# Reading a nanobody interface on GSK3-beta interaction protein

Our target is GSK3-beta interaction protein from Mirini. Its site combines a helical face, an adjoining strand and nearby loops, with hydrophobic side chains lying among charged ones.

Target sequence: MDSPDLLWEEEARAVILDVQAHVKEIGISPILHSTNSRVYLNLTTLECQPFTVELSSAGFRTVAKKYNSIDDEAGTYFDTPYALLTVLSPAFPGSFADLLRRKLEGINNDHGSCSGE

Starting nanobody: DVQLVESGGGLVHPGGSLRLSCAASGRTSYLYGMGWFRQAPGKDREFVAAILLNKDNTYYADSVQGRFTISRDNDKNSVYLQMNSLKPEDTAVYYCAARHLYSLNFDEETFDYWGRGTQVTVSS

Modelled complex:
Amino acid sequence: MDSPDLLWEEEARAVILDVQAHVKEIGISPILHSTNSRVYLNLTTLECQPFTVELSSAGFRTVAKKYNSIDDEAGTYFDTPYALLTVLSPAFPGSFADLLRRKLEGINNDHGSCSGE
Amino acid sequence: DVQLVESGGGLVHPGGSLRLSCAASGRTSYLYGMGWFRQAPGKDREFVAAILLNKDNTYYADSVQGRFTISRDNDKNSVYLQMNSLKPEDTAVYYCAARHLYSLNFDEETFDYWGRGTQVTVSS
Repeated sequence: MDSPDLLWEEEARAVILDVQAHVKEIGISPILHSTNSRVYLNLTTLECQPFTVELSSAGFRTVAKKYNSIDDEAGTYFDTPYALLTVLSPAFPGSFADLLRRKLEGINNDHGSCSGE
Repeated sequence: DVQLVESGGGLVHPGGSLRLSCAASGRTSYLYGMGWFRQAPGKDREFVAAILLNKDNTYYADSVQGRFTISRDNDKNSVYLQMNSLKPEDTAVYYCAARHLYSLNFDEETFDYWGRGTQVTVSS
């Protein structure tokens, strides 16, 4: 048995599916192991800004401005990943609106990497 | 904490086919991407193909598009590379790679775990 806290990992995977189109990168932290009460996500916003995000029954909060870290800069709790991203990522509201518009027009979305500027 | 083991390499004539397999073990629940890279003698390691594990979206280098197919099986811990219409230029050591990130950047530095490689030789 290799996954002691599958419930929160499953919740994290659902969150990733919901928001992956609106960030540059996202994944479950391979370093900050999940527990029965929380899981950690690494994400990089469309502005190429990295964060470690904690997901628990209290909601979502940043816990560092770099991957795989917990530091003194913990943020406030948000109820949804969309609320968190609205604060962290000025481009997020436009990305969501643009994806919706493209789906209504039948256009597939695409976006570049941070190394490509 | 993730180990990757490649298999299926070998010697084949031009125009032939091979199927590479990569088995992942360890803490695989954090993986969101797996793929294949290759390195010919004297050359840099180059991207071949990747699959993003949440929706099985697939991506290919231009040099293999239409000839190679990446896929995974139902147990989700193994990926395959079906290589058809093989050319001498495909001769290389093929490496399985895996990562925790969902990303559309396939540069090798975005991959966290690497196998030891399997040799593919295409020769008449």

Numbering is sequential along each chain and follows no antibody scheme. The nanobody's CDR1 and CDR2 loops meet the target's helical residues Glu9, Arg13, Ile16 and Leu17, while CDR3 lies along the target's strand from Glu25 to Ile28 and reaches its Pro30.

Every structure and outcome here comes from computation, and no binding has been measured. Each mutant is compared with the parent sequence, the best nanobody so far.

## 1. Leu31 to Asn and Leu101 to Asn

What happens when two leucines become asparagines? The mutant ranks far lower, with no reliable placement on the target. In the parent sequence, Leu31 only grazes target Arg13, while Leu101 rests against target Glu25, Ile26 and Tyr67. A polar amide probably suits that packing poorly, although the two mutations are not separated.

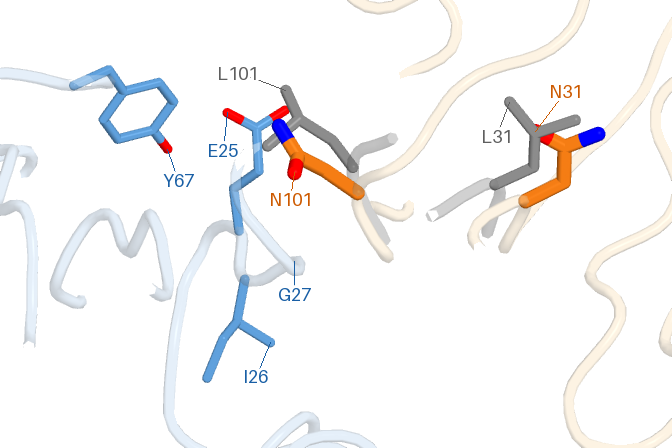
Leu101 to Asn and Leu31 to Asn with target Glu25, Ile26 and Tyr67, old side chains in gray, new ones in orange and target residues in blue. The close-ups each come from a single predicted structure, whose polar contacts are dashed; the text follows the consensus of the predictions, so the two can differ.

## 2. His100 to Ser and Ser103 to Asp

How do serine at 100 and aspartate at 103 fare? The predicted effect is strongly negative, and the complex becomes uncertain. His100 had touched target Gly27 and Pro30 and hydrogen-bonded to target Asn42, while Ser103 lay against target Glu25. Losing the ring or placing acid beside acid could each be responsible.

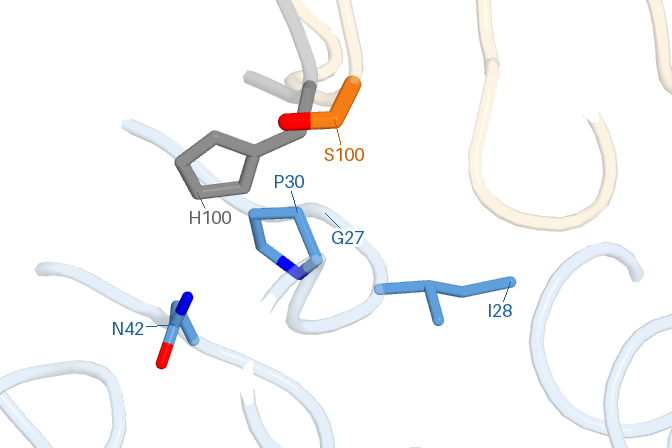
His100 to Ser near target Gly27, Pro30 and Asn42.

## 3. Tyr32 to Gln

What if CDR1 trades this ring for a flexible amide? The mutant ranks far higher, and Gln32 enters the parent sequence. Tyr32 pressed against target Ile16, whereas glutamine only brushes target Arg13 and Ile16. These contacts do not explain the gain, though the ring may have been too bulky beside the helix.

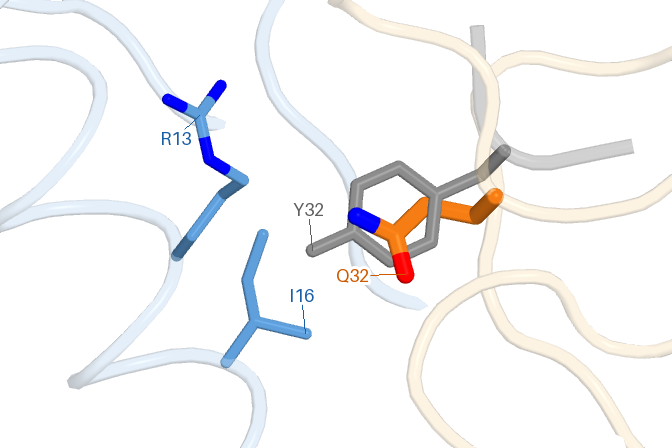
Tyr32 to Gln beside target Arg13 and Ile16.

## 4. Leu101 to Tyr

How does a larger side chain do at 101? Tyrosine scores far below leucine. The parent's packing against target Glu25, Ile26 and Tyr67 gives way to a model with no dependable arrangement, suggesting that a long, flat phenol fits poorly where a branched aliphatic group sat.

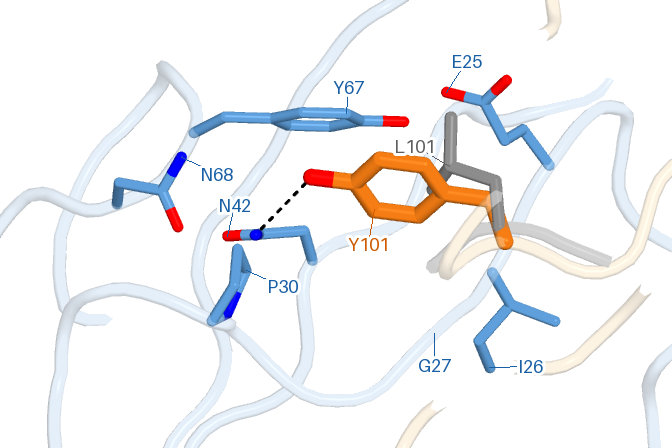
Leu101 to Tyr near target Glu25, Ile26 and Tyr67.

## 5. Tyr102 to Leu and Phe106 to Leu

What follows when two CDR3 aromatics become leucine? We get a much poorer predicted binder that cannot be placed with confidence. Tyr102 lay against target Gln20 and made a backbone-to-backbone hydrogen bond with target Ile26, while Phe106 had no consistent target contact. Leucine can make the same backbone bond, so lost ring packing or an altered loop shape is a likelier cause.

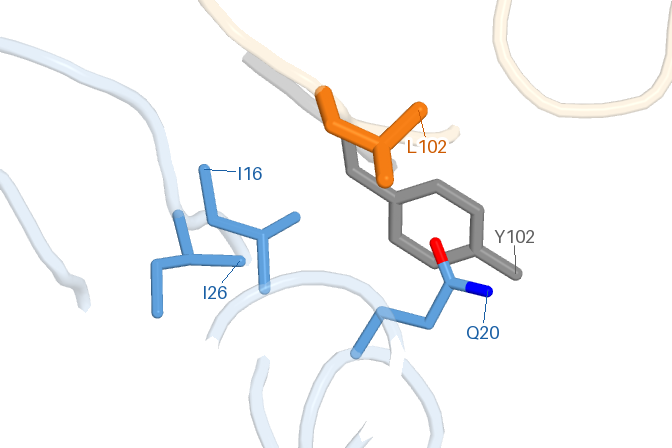
Tyr102 to Leu with target Ile16, Gln20 and Ile26.

## 6. Leu101 to Pro

And proline at 101? It is computed to be highly unfavorable, leaving no trustworthy complex. Proline probably cannot reproduce leucine's reach to target Glu25, Ile26 and Tyr67. It also constrains the backbone just before Tyr102 pairs with the target's strand.

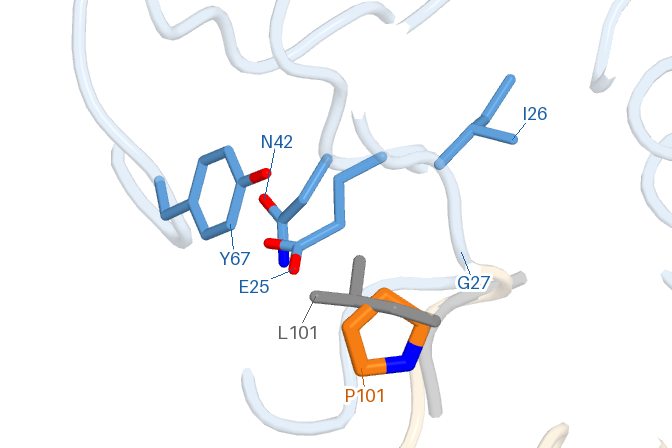
Leu101 to Pro near target Glu25, Ile26 and Tyr67.

## 7. Tyr30 to Leu

What does leucine do at 30? The mutant ranks about level, and the parent sequence stays. Leucine keeps the packing against target Glu9 and Ile28, but gives up tyrosine's hydrogen bond to that glutamate and its contacts with target Ser29 and Pro30. Other contacts reshuffle, perhaps evening things out: Ser103 gains a hydrogen bond to target Glu25 and Asp112 meets target Pro30, while His100 loses its bond to target Asn42.

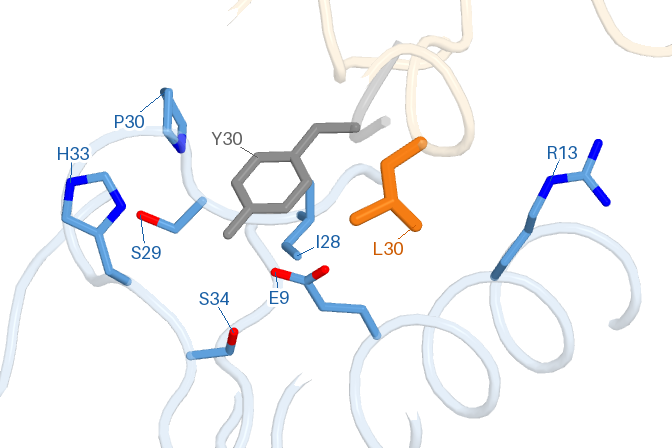
Tyr30 to Leu among target Glu9, Ile28, Ser29 and Pro30.

## 8. Ser29 to Lys and His100 to Tyr

What comes of adding a positive charge to CDR1 and a larger ring to CDR3? The mutant ranks higher, and both mutations are carried forward. Ser29 used its backbone to hydrogen-bond with target Arg13. Lys29 instead forms salt bridges with target Asp5 and Glu10, despite sitting near that arginine's like charge. Tyr100 retains histidine's contact with target Pro30, but not those with target Gly27 and Asn42. This pair alone cannot tell us which mutation helps.

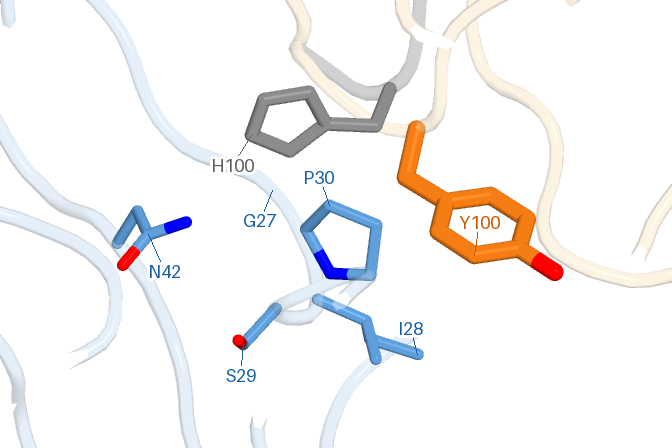
His100 to Tyr near target Gly27, Pro30 and Asn42.

## 9. Tyr30 to Arg and Asp112 to Val

How about arginine at 30 with valine at 112? Together they score far below the parent sequence, and no clear docking emerges. Tyr30 had nestled among target Glu9, Glu10, Arg13 and Ile28, and Asp112 touched target Pro30. The acids might welcome an arginine, but target Arg13 could repel it, and the valine may also contribute.

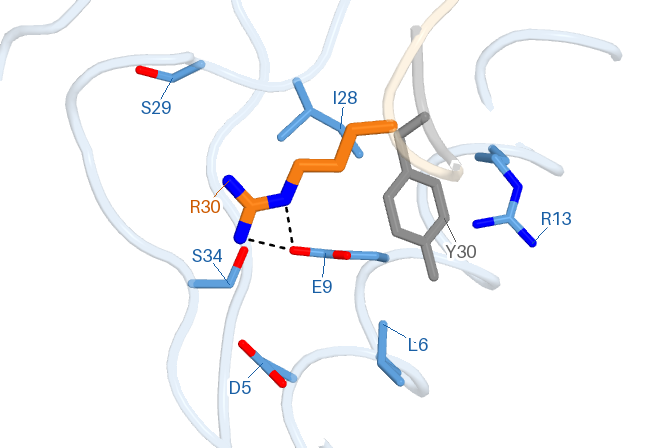
Tyr30 to Arg among target Glu9, Arg13 and Ile28.

## 10. Lys29 to Glu, Tyr100 to Phe and Leu104 to Pro

What if we reverse a charge, remove a hydroxyl and introduce a proline? The predicted effect is sharply negative. Glu29 loses lysine's salt bridges and only skims target Arg13, and Tyr30 lets go of target Glu10. Phe100 still covers target Pro30 and also meets target Ile28. Pro104 exchanges leucine's packing against target Asp110 for faint contacts. Charge reversal or loop stiffening looks plausible as a cause, but neither is isolated.

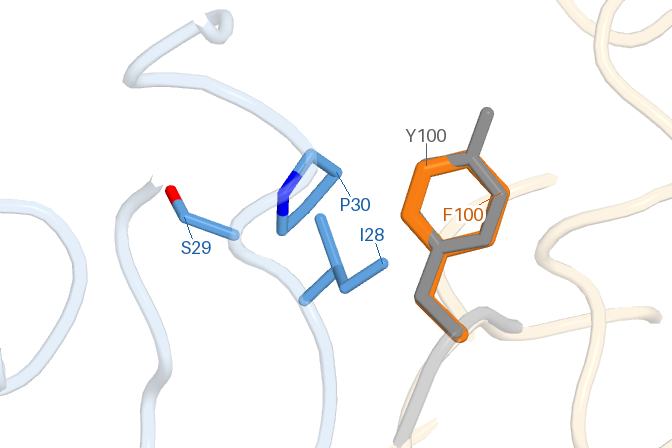
Tyr100 to Phe beside target Ile28, Ser29 and Pro30.

## 11. Lys55 to Arg

Does the choice of positive side chain matter here in CDR2? The ranking is essentially unchanged, so Lys55 stays. In this parent sequence the lysine has no lasting target contact, and arginine merely grazes target Gln20, as we might expect at the interface's edge.

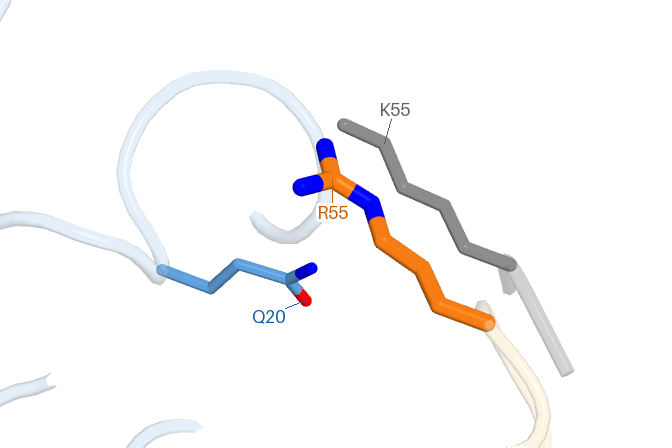
Lys55 to Arg beside target Gln20.

## 12. Tyr30 to Trp, Tyr102 to Ser and Asp112 to Val

What happens when one ring grows, another disappears and an acid becomes valine? The mutant ranks far lower, without a credible position on the target. Tryptophan may crowd Tyr30's place by the helix, serine cannot match Tyr102's coverage of target Gln20 and Ile26, and valine replaces a residue touching target Pro30. Any of these could matter.

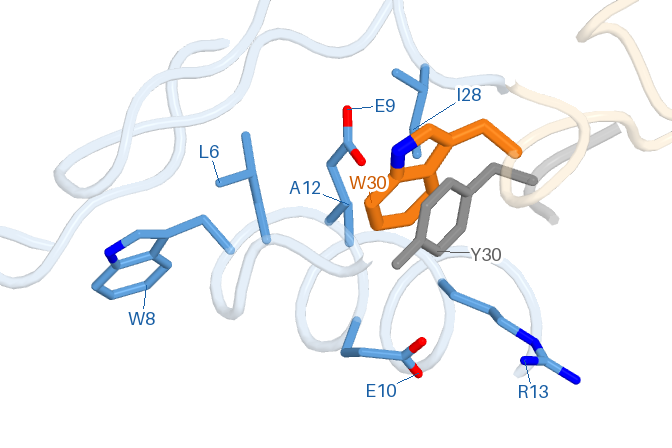
Tyr30 to Trp, laid onto the parent's pose, among target Glu9, Glu10, Arg13 and Ile28.

## 13. Leu104 to Phe

How does an aromatic ring fare at 104? The predicted effect is about neutral, and Leu104 remains. Leucine leans on target Asp110 and phenylalanine on target His111. Both partners lie near the target's C terminus, outside the main site, which may explain the tolerance.

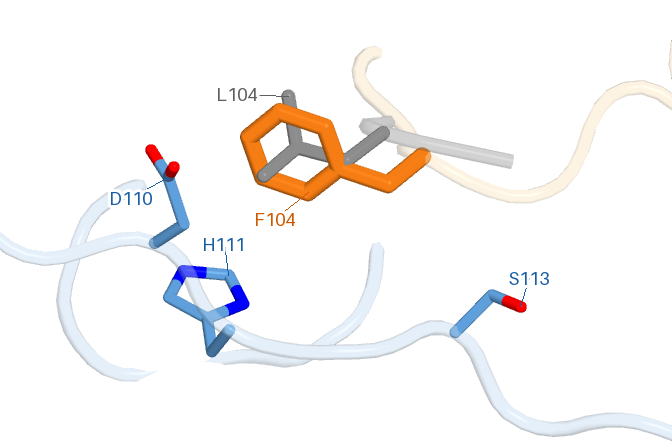
Leu104 to Phe near target Asp110, His111 and Ser113.

## 14. Tyr100 to His

What if histidine returns while Lys29 stays? This is a far poorer predicted binder, so tyrosine itself matters in this background. Both rings touch target Pro30, and elsewhere Tyr30 loses its packing against target Glu10. Such small differences hardly explain the drop, although tyrosine's broader face may stack better against proline.

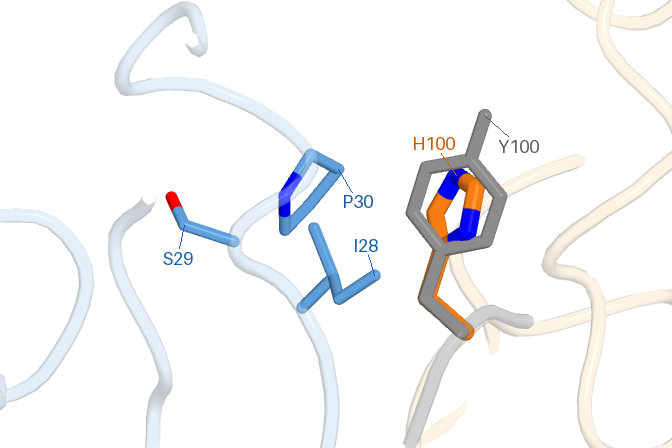
Tyr100 to His beside target Ile28, Ser29 and Pro30.

## 15. Leu101 to Tyr

How does tyrosine at 101 behave with Tyr100 as its neighbor? It again ranks far lower, and a convincing complex no longer forms. Since the result holds in both backgrounds, the surface at target Glu25, Ile26 and Tyr67 seems to prefer leucine's shape.

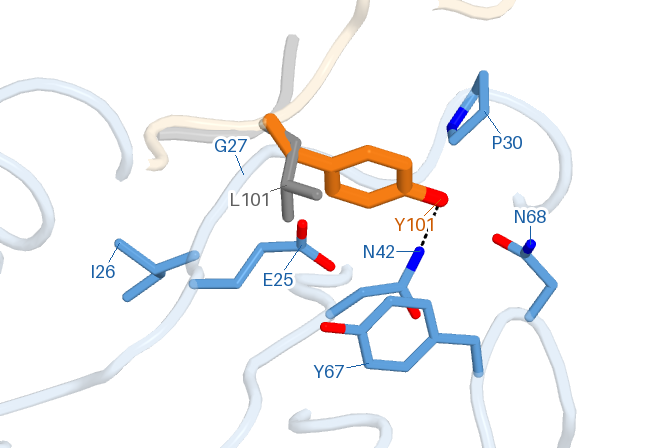
Leu101 to Tyr with target Glu25, Ile26 and Tyr67.

## 16. Arg27 to Gly, Tyr30 to Phe and Leu101 to Val

What does trimming these three side chains do? It is computed to be very unfavorable, and the nanobody shifts on the target. Gly27 loses arginine's salt bridge to target Glu9, Phe30 loses tyrosine's hydrogen bond to target Glu10, and Val101 keeps target Glu25 and Ile26 but misses Tyr67. Along the strand, Tyr102 stops packing against target Ile26 and Ser103 loses its hydrogen bond to target Glu25. We cannot assign this spreading disruption to one mutation.

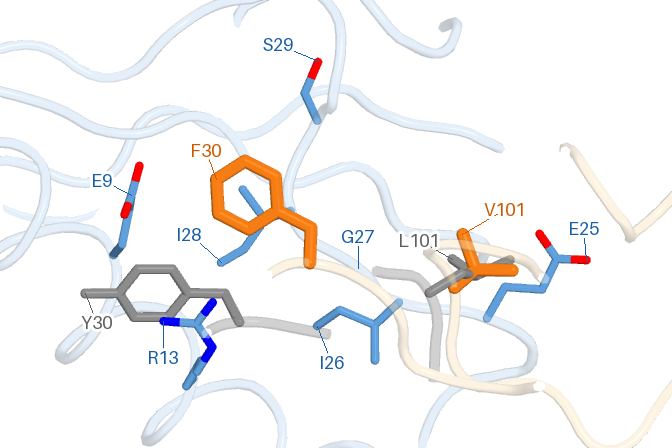
Tyr30 to Phe and Leu101 to Val with target Glu9, Arg13, Glu25, Ile26 and Ile28.

## 17. Tyr30 to Ser, Gln32 to Leu and Asn54 to Glu

How do serine, leucine and glutamate fare along the helix? The mutant scores above the parent sequence, and all three are kept. Ser30 replaces tyrosine's broad packing with a hydrogen bond to target Arg13. Leu32 settles against target Ile16, which glutamine only brushed, plausibly supplying hydrophobic contact without aromatic bulk. Glu54 stays against target Leu17 but lacks asparagine's hydrogen bond to target Gln20. The gain belongs to the combination, and comes even though Lys29 loses its salt bridge to target Glu10 and Leu101 leaves target Tyr67.

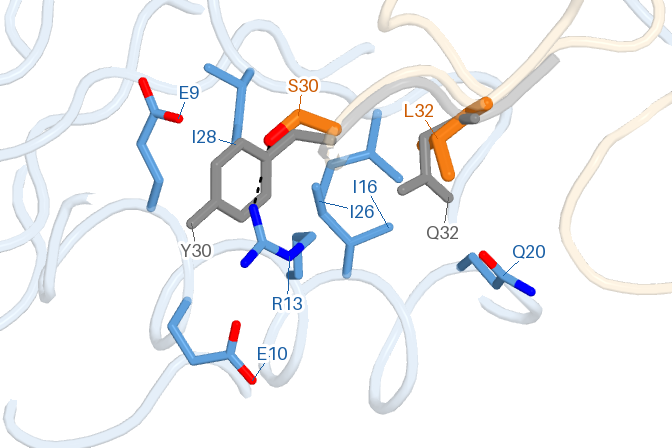
Tyr30 to Ser and Gln32 to Leu among target Glu9, Arg13, Ile16 and Ile28.

## What this target wants

Mutant 17 is the best design overall and ranks far higher than the start, with a confidently predicted interface. It carries Ser29 to Lys, Tyr30 to Ser, Tyr32 to Leu, Asn54 to Glu and His100 to Tyr.

Final nanobody: DVQLVESGGGLVHPGGSLRLSCAASGRTKSLLGMGWFRQAPGKDREFVAAILLEKDNTYYADSVQGRFTISRDNDKNSVYLQMNSLKPEDTAVYYCAARYLYSLNFDEETFDYWGRGTQVTVSS

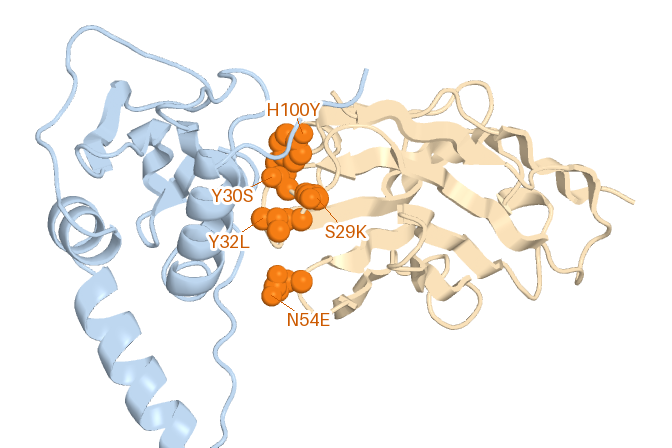
The whole final complex, with the target pale blue, the binder pale orange and side chains that differ from the start as orange spheres.

The predictions favor a CDR3 closely fitted to the target's strand. The clearest preferences there are tyrosine at 100, over target Ile28 and Pro30, and leucine at 101, against target Glu25 and Ile26. Tyr102 covers target Gln20 and pairs its backbone with target Ile26, while small, neutral Ser103 hydrogen-bonds to target Glu25. Both look worth keeping, though they are changed only in combinations. Binder Asp112 and Tyr113 complete the packing around target Pro30.

Along the helix, the predictions favor a nonaromatic side chain, glutamine or leucine, at 32 near target Ile16. The best design also pairs Arg27 with target Glu9, Ser30 with target Arg13 and Glu54 with target Leu17. Position 30 does not need a ring, positions 55 and 104 tolerate the conservative swaps tried, and Lys29 has no demonstrated benefit of its own.

The predictions argue against tyrosine at 32, histidine at 100, and tyrosine or proline at 101. With less certainty, because other mutations accompany them, they also discourage asparagine or valine at 101, removing the ring at 102, arginine or tryptophan at 30, and acids at 29 or 103, where the target already presents negative charge.